An exposed tryptophan on a helix is the landmark of this binding site, a broad aromatic surface with acidic residues on one side and a basic, aromatic strand on the other. It belongs to an HNH endonuclease signature motif containing protein from Enterobacteriaceae; HNH endonucleases cut nucleic acids. The binder is a nanobody, a single antibody domain that reaches its target mainly through three variable loops, CDR1 to CDR3. All structures and outcomes here were computed from modelled interfaces, not measured by experiment.

Target sequence: MTKTQIELEEVRDRLTICSGYEWEIYPKNNRYIVSEYGEIYTTIGKGRILKPSVMKSGYIRYNLENGHEYIHRIVSFTFWGDQTEDGLEVDHIDRNKSNNHYTNLRWVTRKENCNNRGRRSKK

Starting nanobody, the first parent sequence: QVQLVESGGGLVRPGGSLRLSCAASGSDFKLNILGWYRQAPGKQRELVARILASGSTNYADSVKGRFTISRDNAKNAVYLQMNSLKPEDTAVYYCNAEEQYSPNGDYWGQGTQVTVSS

The predicted pose of the binder on its target:
């Protein structure tokens, strides 16, 4: 049984009130609600906060019902919209892969993303 | 450089309606987070309504069910439909745009006065 949009908005609003910061319904799967900091609440079952995996690369990943996804993409899809069809990628503005606040994320070209990764040693 | 221009404010009796508009110039804000804020005399500016690029909306508790935010990306415009207005809604209303690429912070309009009075 899928919750109505009104019911999902009520859960989102309660999360926002209780936490003191913004939560939004994940547009790619409305069974998940995403905080501005990159936390995920599942509305499946009784509901709970999900635990992430920290990948070897330093990126943070969640396993969702339809597979896994990186939190920086989830947050960017939620707050900034999906720009993958424009050939863009999500970049951490401060280069800190653990800082997934939506204000630290931007959609950029692959060329821009490579240039902003930090400088590689030429040696 | 983005300029946001609000319009549609005015004097209205309690129970009346107004529609605020905000138009951007100098930028395409289809990917921006848009919002309306208000500030009454002697009070802090407060969020009224916010709309994401996805169309997801968020409202202050005091306006839920009475106000509706919407956006028209083709016109670079955001709107606030205000129904069942109360004297407590009297304030200067500001349009806001959050840009994902801006280290300079948010863009704000100049404000439009809404007065709800007998």
């Amino acid at each position: 049984m899928t919750k109505t949009q009104i019911e999902l908005e009520e859960v989102r609003d309660r999360l926002t009130i209780c936490s003191g910061y913004e939560w939004e319904i994940y547009p790619k799967n409305n069974r998940y609600i995403v905080s501005e900091y990159g936390e995920i609440y599942t509305t499946i079952g009784k509901g709970r906060i999900l635990k992430p995996s920290v990948m070897k690369s330093g990126y943070i990943r969640y396993n969702l019902e339809n597979g896994h996804e990186y939190i920086h993409r989830i947050v960017s899809f939620t707050f900034w919209g999906d720009q993958t069809e424009d050939g863009l990628e999500v970049d951490h503005i401060d280069r800190n892969k653990s800082n997934n606040h939506y204000t630290n994320l931007r959609w950029v070209t692959r060329k821009e993303n490579c240039n902003n990764r930090g400088r590689r040693s030429k040696k | 450089q983005v300029q946001l221009v609000e319009s549609g404010g005015g004097l209205v009796r309690p129970g009346g309606s107004l529609r605020l508009s905000c138009a951007a110039s100098g930028s395409d804000f289809k990917l921006n987070i848009l919002g309306w804020y208000r500030q009454a005399p002697g009070k802090q500016r407060e969020l009224v309504a916010r709309i994401l690029a996805s169309g997801s909306t968020n409202y202050a508790d005091s306006v839920k069910g009475r106000f509706t935010i919407s956006r028209d990306n083709a016109k670079n415009a955001v709107y606030l439909q205000m129904n069942s207005l109360k004297p407590e809604d009297t304030a200067v209303y500001y349009c806001n745009a959050e840009e994902q690429y801006s280290p300079n912070g948010d863009y704000w309009g100049q404000g439009t006065q809404v007065t709800v009075s007998s």

Residues are numbered sequentially along each chain. The landmark is target Trp80. In the starting model, binder Ile33 (CDR1) and Gln100 (CDR3) lay against it. Binder Arg50 (CDR2) formed a salt bridge with target Glu22 and a hydrogen bond with target Tyr102, while framework Lys64 paired with target Asp13.

### Ser54Thr

Ser54 sits in CDR2, where it made only slight contact with target Pro27 and Thr78. This change kept the hydroxyl and added a methyl group.

The predicted effect of Ser54Thr on binding was favorable, and the design became the new parent sequence. Thr54 lightly touched target Phe77, Thr78 and Gly81, while binder Ile33 lost its contact with target Phe79. The extra methyl may suit this partly nonpolar patch, though such slight contacts explain little.

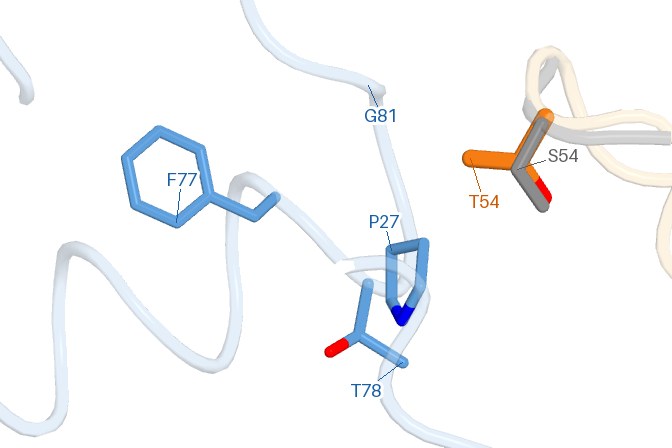
Ser54Thr in close-up, with the old side chain in gray, the new one in orange and target residues Pro27, Phe77, Thr78 and Gly81 in blue. Each close-up shows one of several predicted models, with close polar atoms joined by dashes; the text follows the consensus of the predictions, so the two can differ.

### Ile33Thr/Gln100Val

Ile33, in CDR1, lay against target Trp80 and Tyr102. Gln100, in CDR3, rested on Trp80, Arg106 and Trp107, and its side chain hydrogen-bonded to the backbone of Trp107.

The predicted binding call for Ile33Thr/Gln100Val against the target was a large loss, so the parent sequence stayed. The model gave no reliable placement for either new residue. Valine cannot replace glutamine's hydrogen bond, which may have contributed, but the two changes cannot be separated.

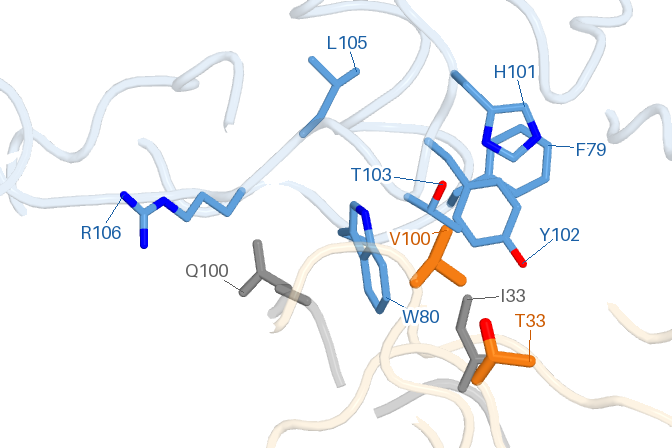
Ile33Thr/Gln100Val laid onto the earlier design's pose, near target residues Phe79, Trp80, His101, Tyr102, Thr103, Leu105 and Arg106.

### Ala53Leu/Thr57Ser/Glu99Gly

Ala53 and Thr57 are in CDR2. The first made light contact with target Phe79 and Trp80; the second used its backbone to hydrogen-bond to target Arg12. Glu99, in CDR3, grazed Trp80.

Ala53Leu/Thr57Ser/Glu99Gly within the binding region was predicted to disfavor binding to the target, and the parent sequence was kept. Leu53 gained fuller contact with Trp80, but Ser57 only skimmed Arg12, without the hydrogen bond. Gly99 still grazed Trp80. The missing hydrogen bond is one possible cause, though three changes came together.

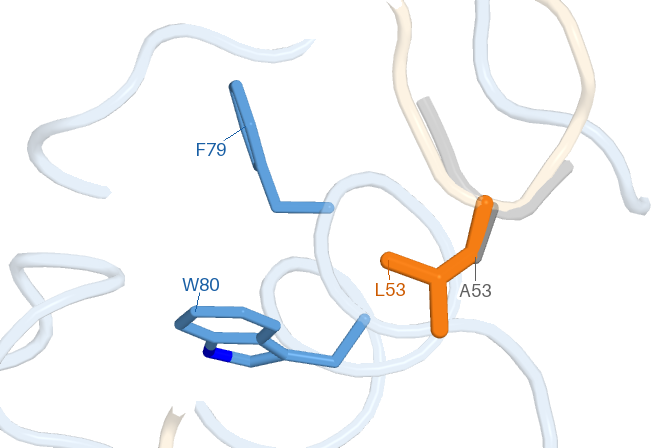
Ala53Leu beside target residues Phe79 and Trp80.

### Ala53Pro

Here position 53 changed alone. Ala53 still offered only a small side chain to target Phe79 and Trp80.

Under Ala53Pro, the predicted affinity of this binder moved upward, and the design became the new parent sequence. Pro53 settled against Trp80. Its larger nonpolar surface probably suits the tryptophan better than alanine's single methyl.

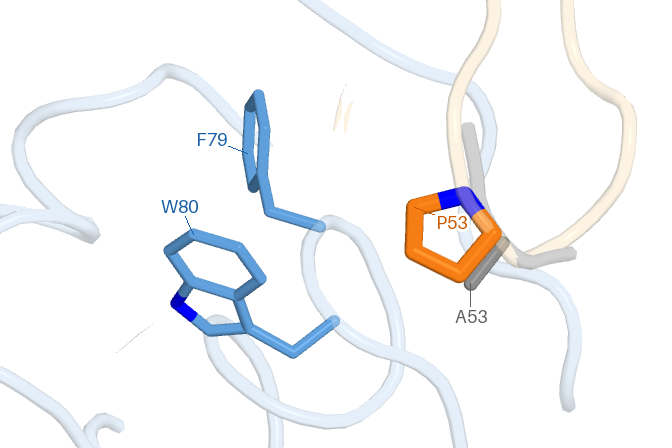
Ala53Pro beside target residues Phe79 and Trp80.

### Arg50Met/Gln100Ser

Arg50, in CDR2, held its salt bridge with target Glu22 and its hydrogen bond to Tyr102. Gln100 still lay across Trp80, Arg106 and Trp107, with its side chain bonded to the backbone of Trp107.

On the matter of Arg50Met/Gln100Ser, predicted binding suffered badly, and the parent sequence remained. Neither new residue could be placed with confidence. Methionine has no charge to pair with Glu22, a likely part of the loss, but the shortened residue at 100 may matter as well.

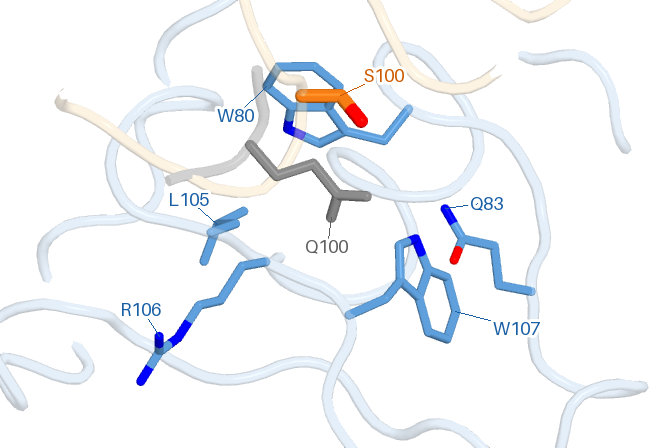
Gln100Ser laid onto the earlier design's pose, near target residues Trp80, Gln83, Leu105, Arg106 and Trp107.

### Arg50Asn/Glu98Ile

Arg50 had the same two partners as before. Glu98, at the start of CDR3, also hydrogen-bonded to target Tyr102.

Arg50Asn/Glu98Ile — predicted call: far worse. The parent sequence was retained. Again the model offered no dependable contacts for the new residues. Asparagine is polar but uncharged, so it could not restore the salt bridge to Glu22; how much Ile98 added is unknown.

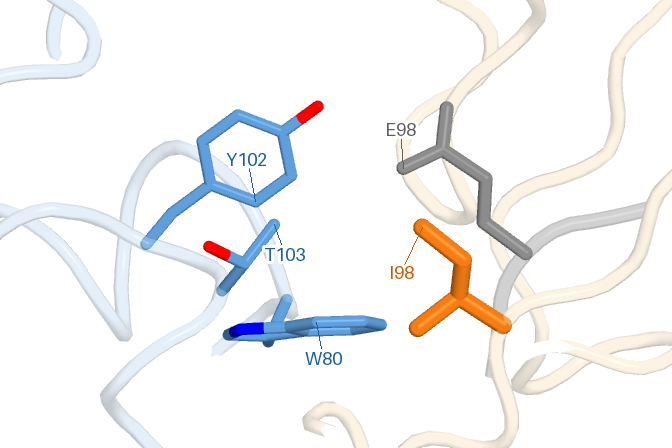
Glu98Ile near target residues Trp80, Tyr102 and Thr103.

### Leu31Tyr/Asn58Arg

Leu31, in CDR1, lightly touched target Trp80 and Gln83. Asn58, in CDR2, hydrogen-bonded to target Glu24.

The predicted effect of Leu31Tyr/Asn58Arg on binding was favorable, and both changes entered the parent sequence. Tyr31 lay against Gln83 and hydrogen-bonded to Asp86. Arg58 formed salt bridges with Asp13, Glu22 and Glu24, contacted and hydrogen-bonded to Thr16, and reached the backbone of Trp23, despite sitting near like-charged Arg12. Binder Tyr101 also gained contact with target Arg106. Positive charge among three acids is a plausible source of the gain, though Tyr31 may share it.

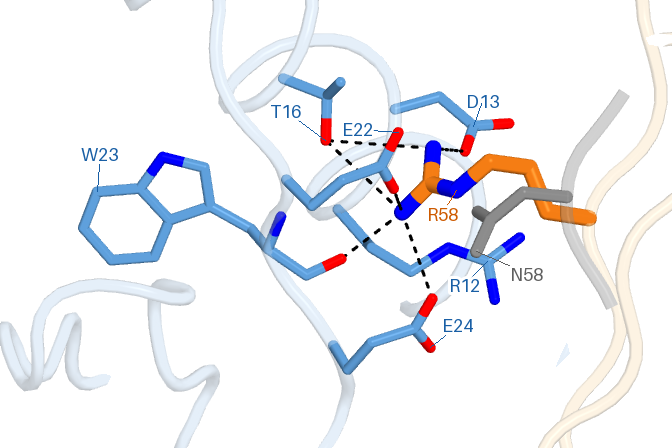
Asn58Arg among target residues Arg12, Asp13, Thr16, Glu22, Trp23 and Glu24.

### Glu99Pro

Glu99, in CDR3, had only a glancing contact with target Trp80.

The predicted binding call for Glu99Pro against the target was no change, so the parent sequence stood. Pro99 made the same glancing contact. A side chain so lightly engaged probably contributes little directly.

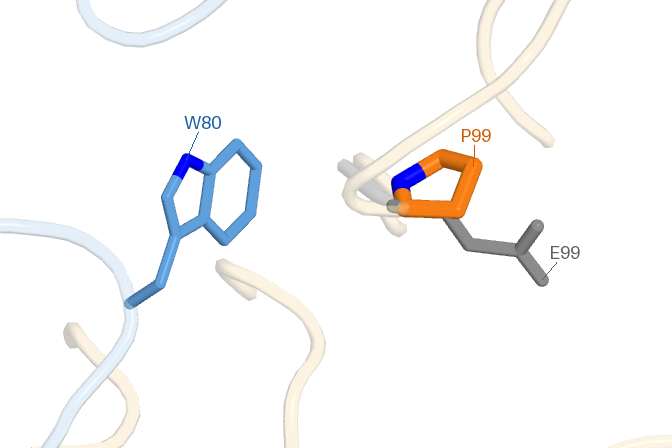
Glu99Pro beside target residue Trp80.

### Asn32Leu/Glu99Asp/Ser102Asn

Asn32 in CDR1 and Ser102 in CDR3 had no lasting contact with the target. Glu99 still just reached Trp80.

Asn32Leu/Glu99Asp/Ser102Asn within the binding region was predicted to favor binding to the target, and all three changes were carried forward. Leu32 and Asn102 remained without lasting contacts, and Asp99 only grazed Trp80. Elsewhere, binder Tyr101 gained contact with target Trp107 and a side-chain hydrogen bond to its backbone. Arg58 moved out of Arg12's range but lost its salt bridge with Asp13 and its bond to the Trp23 backbone. The improved Tyr101 contacts may have helped; the changed residues' own contacts do not explain the result.

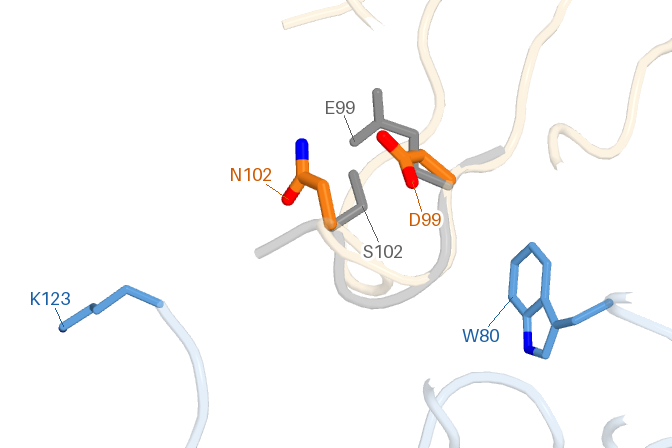
Glu99Asp/Ser102Asn near target residues Trp80 and Lys123.

### Pro103Ala

Pro103, late in CDR3, lay against target Ile93, a small nonpolar contact at the edge of the site.

Under Pro103Ala, the predicted affinity of this binder did not move, and the parent sequence kept its proline. Ala103 had no lasting target contact. The contact with Ile93 therefore seems to be worth little.

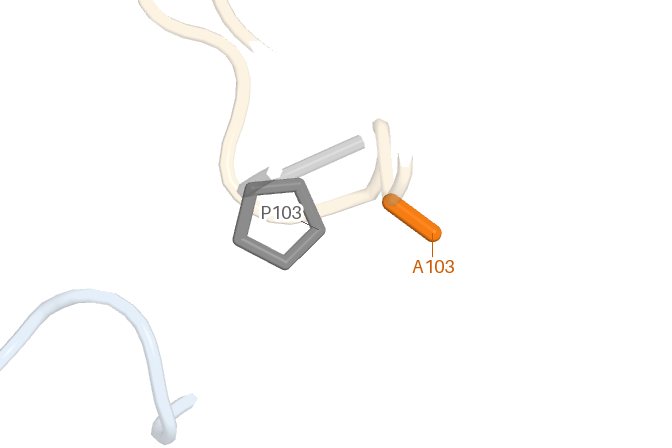
Pro103Ala, with the old binder laid onto the new pose and no target residue close enough to be drawn.

### Arg58Lys

Arg58 now rested against target Glu22 and formed a salt bridge with it. This change exchanged one positively charged side chain for another.

On the matter of Arg58Lys, predicted binding was unaffected, and the parent sequence was unchanged. Lys58 kept both interactions with Glu22 and added a hydrogen bond to Thr16. Largely preserved contacts probably account for the similar result.

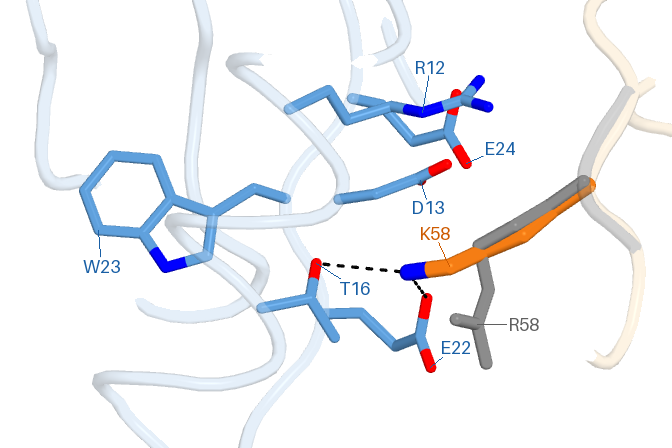
Arg58Lys among target residues Arg12, Asp13, Thr16, Glu22, Trp23 and Glu24.

### Pro53Asn/Thr57Ser

Pro53 lay against target Trp80, and Thr57 made its backbone hydrogen bond to target Arg12.

Pro53Asn/Thr57Ser — predicted call: worse. The parent sequence held its place. Asn53 shifted to Gly81, while Ser57 kept the bond to Arg12. Binder Ile33 regained contact with Phe79, but Tyr31 lost its hydrogen bond to Asp86. Asparagine's polar side chain is probably a poorer match for Trp80 than proline, though Ser57 was changed too.

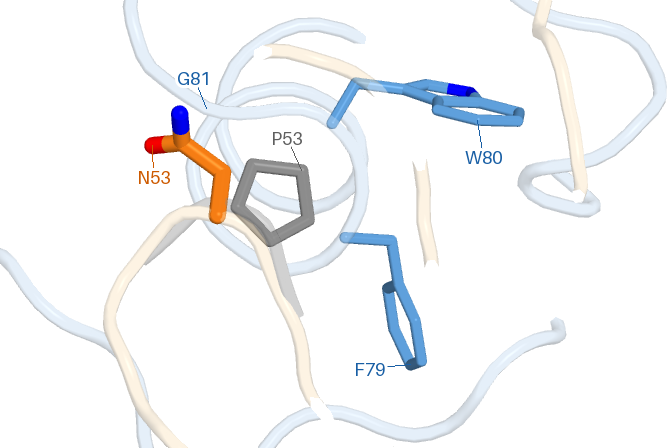
Pro53Asn near target residues Phe79, Trp80 and Gly81.

### Tyr31Phe/Glu98Asn/Tyr101Arg

Tyr31 touched target Gln83 and hydrogen-bonded to Asp86. Glu98 both contacted and hydrogen-bonded to Tyr102. Tyr101, in CDR3, lay against Arg106 and Trp107, with its side chain bonded to the latter's backbone.

The predicted effect of Tyr31Phe/Glu98Asn/Tyr101Arg on binding was detrimental, and the parent sequence was retained. Phe31 kept Gln83 but not the bond to Asp86. Asn98 merely neared Trp80, and Arg101 lightly met Gln83, Leu88 and Trp107. Binder Arg50 gained a salt bridge with Glu24 but lost its bond to Tyr102; Gln100 regained contact with Trp107. Arg101 put positive charge near Arg106, one possible cost among three changes.

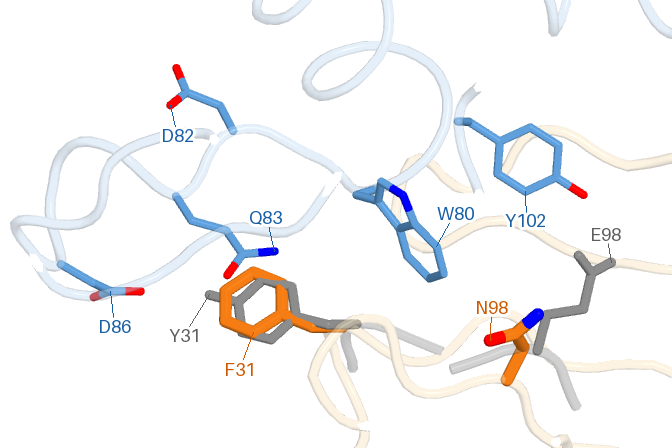
Tyr31Phe/Glu98Asn near target residues Trp80, Asp82, Gln83, Asp86 and Tyr102.

### Tyr31Leu/Arg58Ser

Tyr31 had its contacts with target Gln83 and Asp86, and Arg58 its salt bridge with Glu22.

The predicted binding call for Tyr31Leu/Arg58Ser against the target was no change, so neither change was adopted. Leu31 lightly touched Trp80 and Gln83; Ser58 did the same with Arg12, Glu22 and Glu24. Binder Thr54 also lost its contact with Pro27. The lost interactions do not explain a neutral result, and opposing effects could be hidden in the pair.

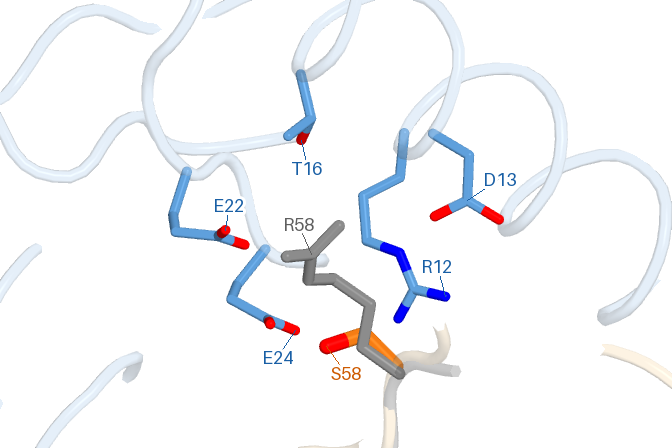
Arg58Ser among target residues Arg12, Asp13, Thr16, Glu22 and Glu24.

### Ser56Arg

Ser56, in CDR2, hydrogen-bonded to target Glu24. This change introduced a long, positively charged side chain.

Ser56Arg within the binding region was predicted to have a neutral influence on binding to the target, and the parent sequence kept its serine. Arg56 formed salt bridges with Glu9 and Glu24 and lay against Glu24 and Ile25, but it also approached Arg12. Thr54 lost contact with Pro27. Repulsion from Arg12 may have offset the new attractions.

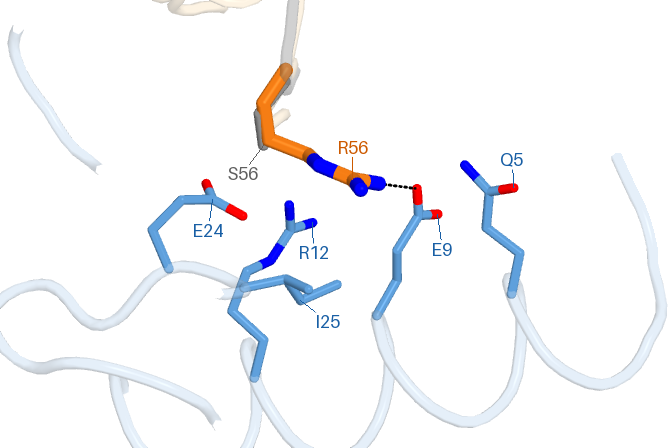
Ser56Arg among target residues Gln5, Glu9, Arg12, Glu24 and Ile25.

### Arg50Thr/Arg58Tyr/Asp99Asn

Arg50 and Arg58 both formed salt bridges with target Glu22, and Arg50 also bonded to Tyr102. Asp99 grazed Trp80.

Under Arg50Thr/Arg58Tyr/Asp99Asn, the predicted affinity of this binder moved sharply downward, and the parent sequence remained. Thr50 only skimmed Glu22, Tyr58 made slight contact with Asp13 and Glu24, and Asn99 still grazed Trp80. Losing both positive charges facing Glu22 is a likely contributor, but the changes were not tested separately.

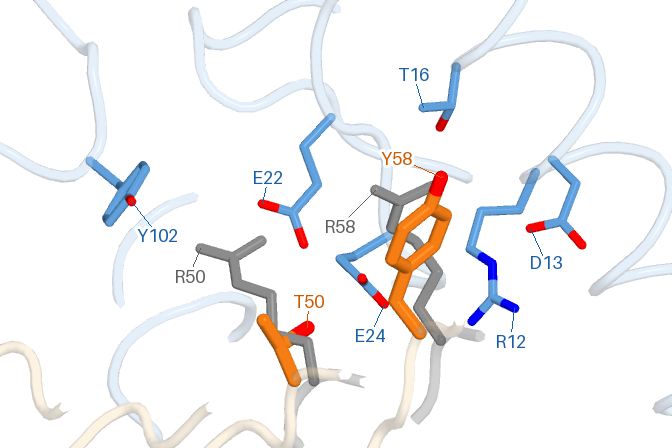
Arg50Thr/Arg58Tyr among target residues Arg12, Asp13, Thr16, Glu22, Glu24 and Tyr102.

### Tyr31Gly/Pro53Leu/Glu98Gly

Tyr31 engaged target Gln83 and Asp86, Pro53 lay against Trp80, and Glu98 contacted and hydrogen-bonded to Tyr102.

On the matter of Tyr31Gly/Pro53Leu/Glu98Gly, predicted binding suffered heavily, and the parent sequence was not replaced. None of the new residues had a trustworthy placement. Glycine has no side chain to restore the contacts of Tyr31 or Glu98, a plausible reason, although Leu53 cannot be excluded.

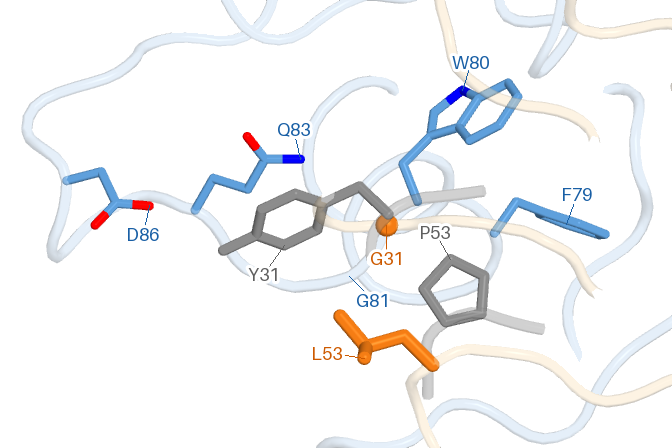
Tyr31Gly/Pro53Leu near target residues Phe79, Trp80, Gly81, Gln83 and Asp86.

### The best design and what the target wants

The best design was the one that introduced Leu32, Asp99 and Asn102, on top of Thr54, Pro53, Tyr31 and Arg58. It was predicted to bind far better than the starting nanobody.

Final sequence: QVQLVESGGGLVRPGGSLRLSCAASGSDFKYLILGWYRQAPGKQRELVARILPTGSTRYADSVKGRFTISRDNAKNAVYLQMNSLKPEDTAVYYCNAEDQYNPNGDYWGQGTQVTVSS

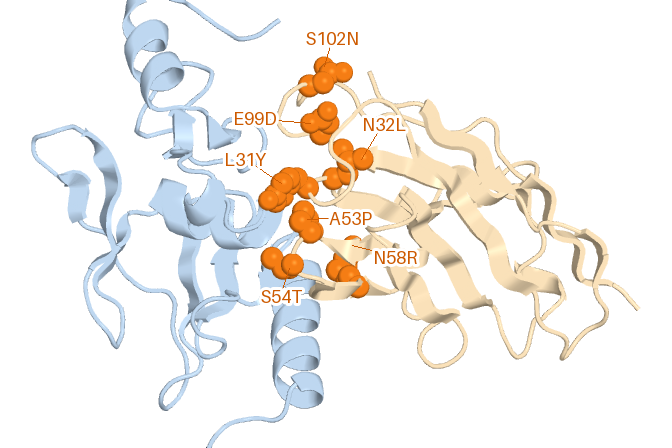
The whole final complex, with the target in pale blue, the binder in pale orange and the side chains that differ from the start as orange spheres.

For this target, the predictions favor a positive charge at binder position 50, facing Glu22 and Tyr102. Every replacement of Arg50 accompanied a large loss, though never alone. They also favor keeping Gln100, which spans Trp80 and the Arg106–Trp107 strand, and Glu98, which meets Tyr102; their replacements likewise lost only in company.

Against Trp80, a compact nonpolar residue at 53 is favored: proline gained on its own, while leucine and asparagine appeared only in losing combinations. Ile33 is best kept nonpolar, on the evidence of one paired change. Threonine at 54 was a gain by itself.

Position 31 appears to suit tyrosine, but leucine was tolerated alongside Ser58. Position 58 is more forgiving than its salt bridge suggests: lysine was neutral alone, and serine was neutral with Leu31. Tyr101 seems worth keeping beside Arg106 and Trp107, where arginine joined a losing set.

Single changes at 56, 99 and 103 made little difference. The main things to avoid are removing the charge at 50, trimming several contact residues at once, and assuming that an added salt bridge must help when Arg12 is nearby.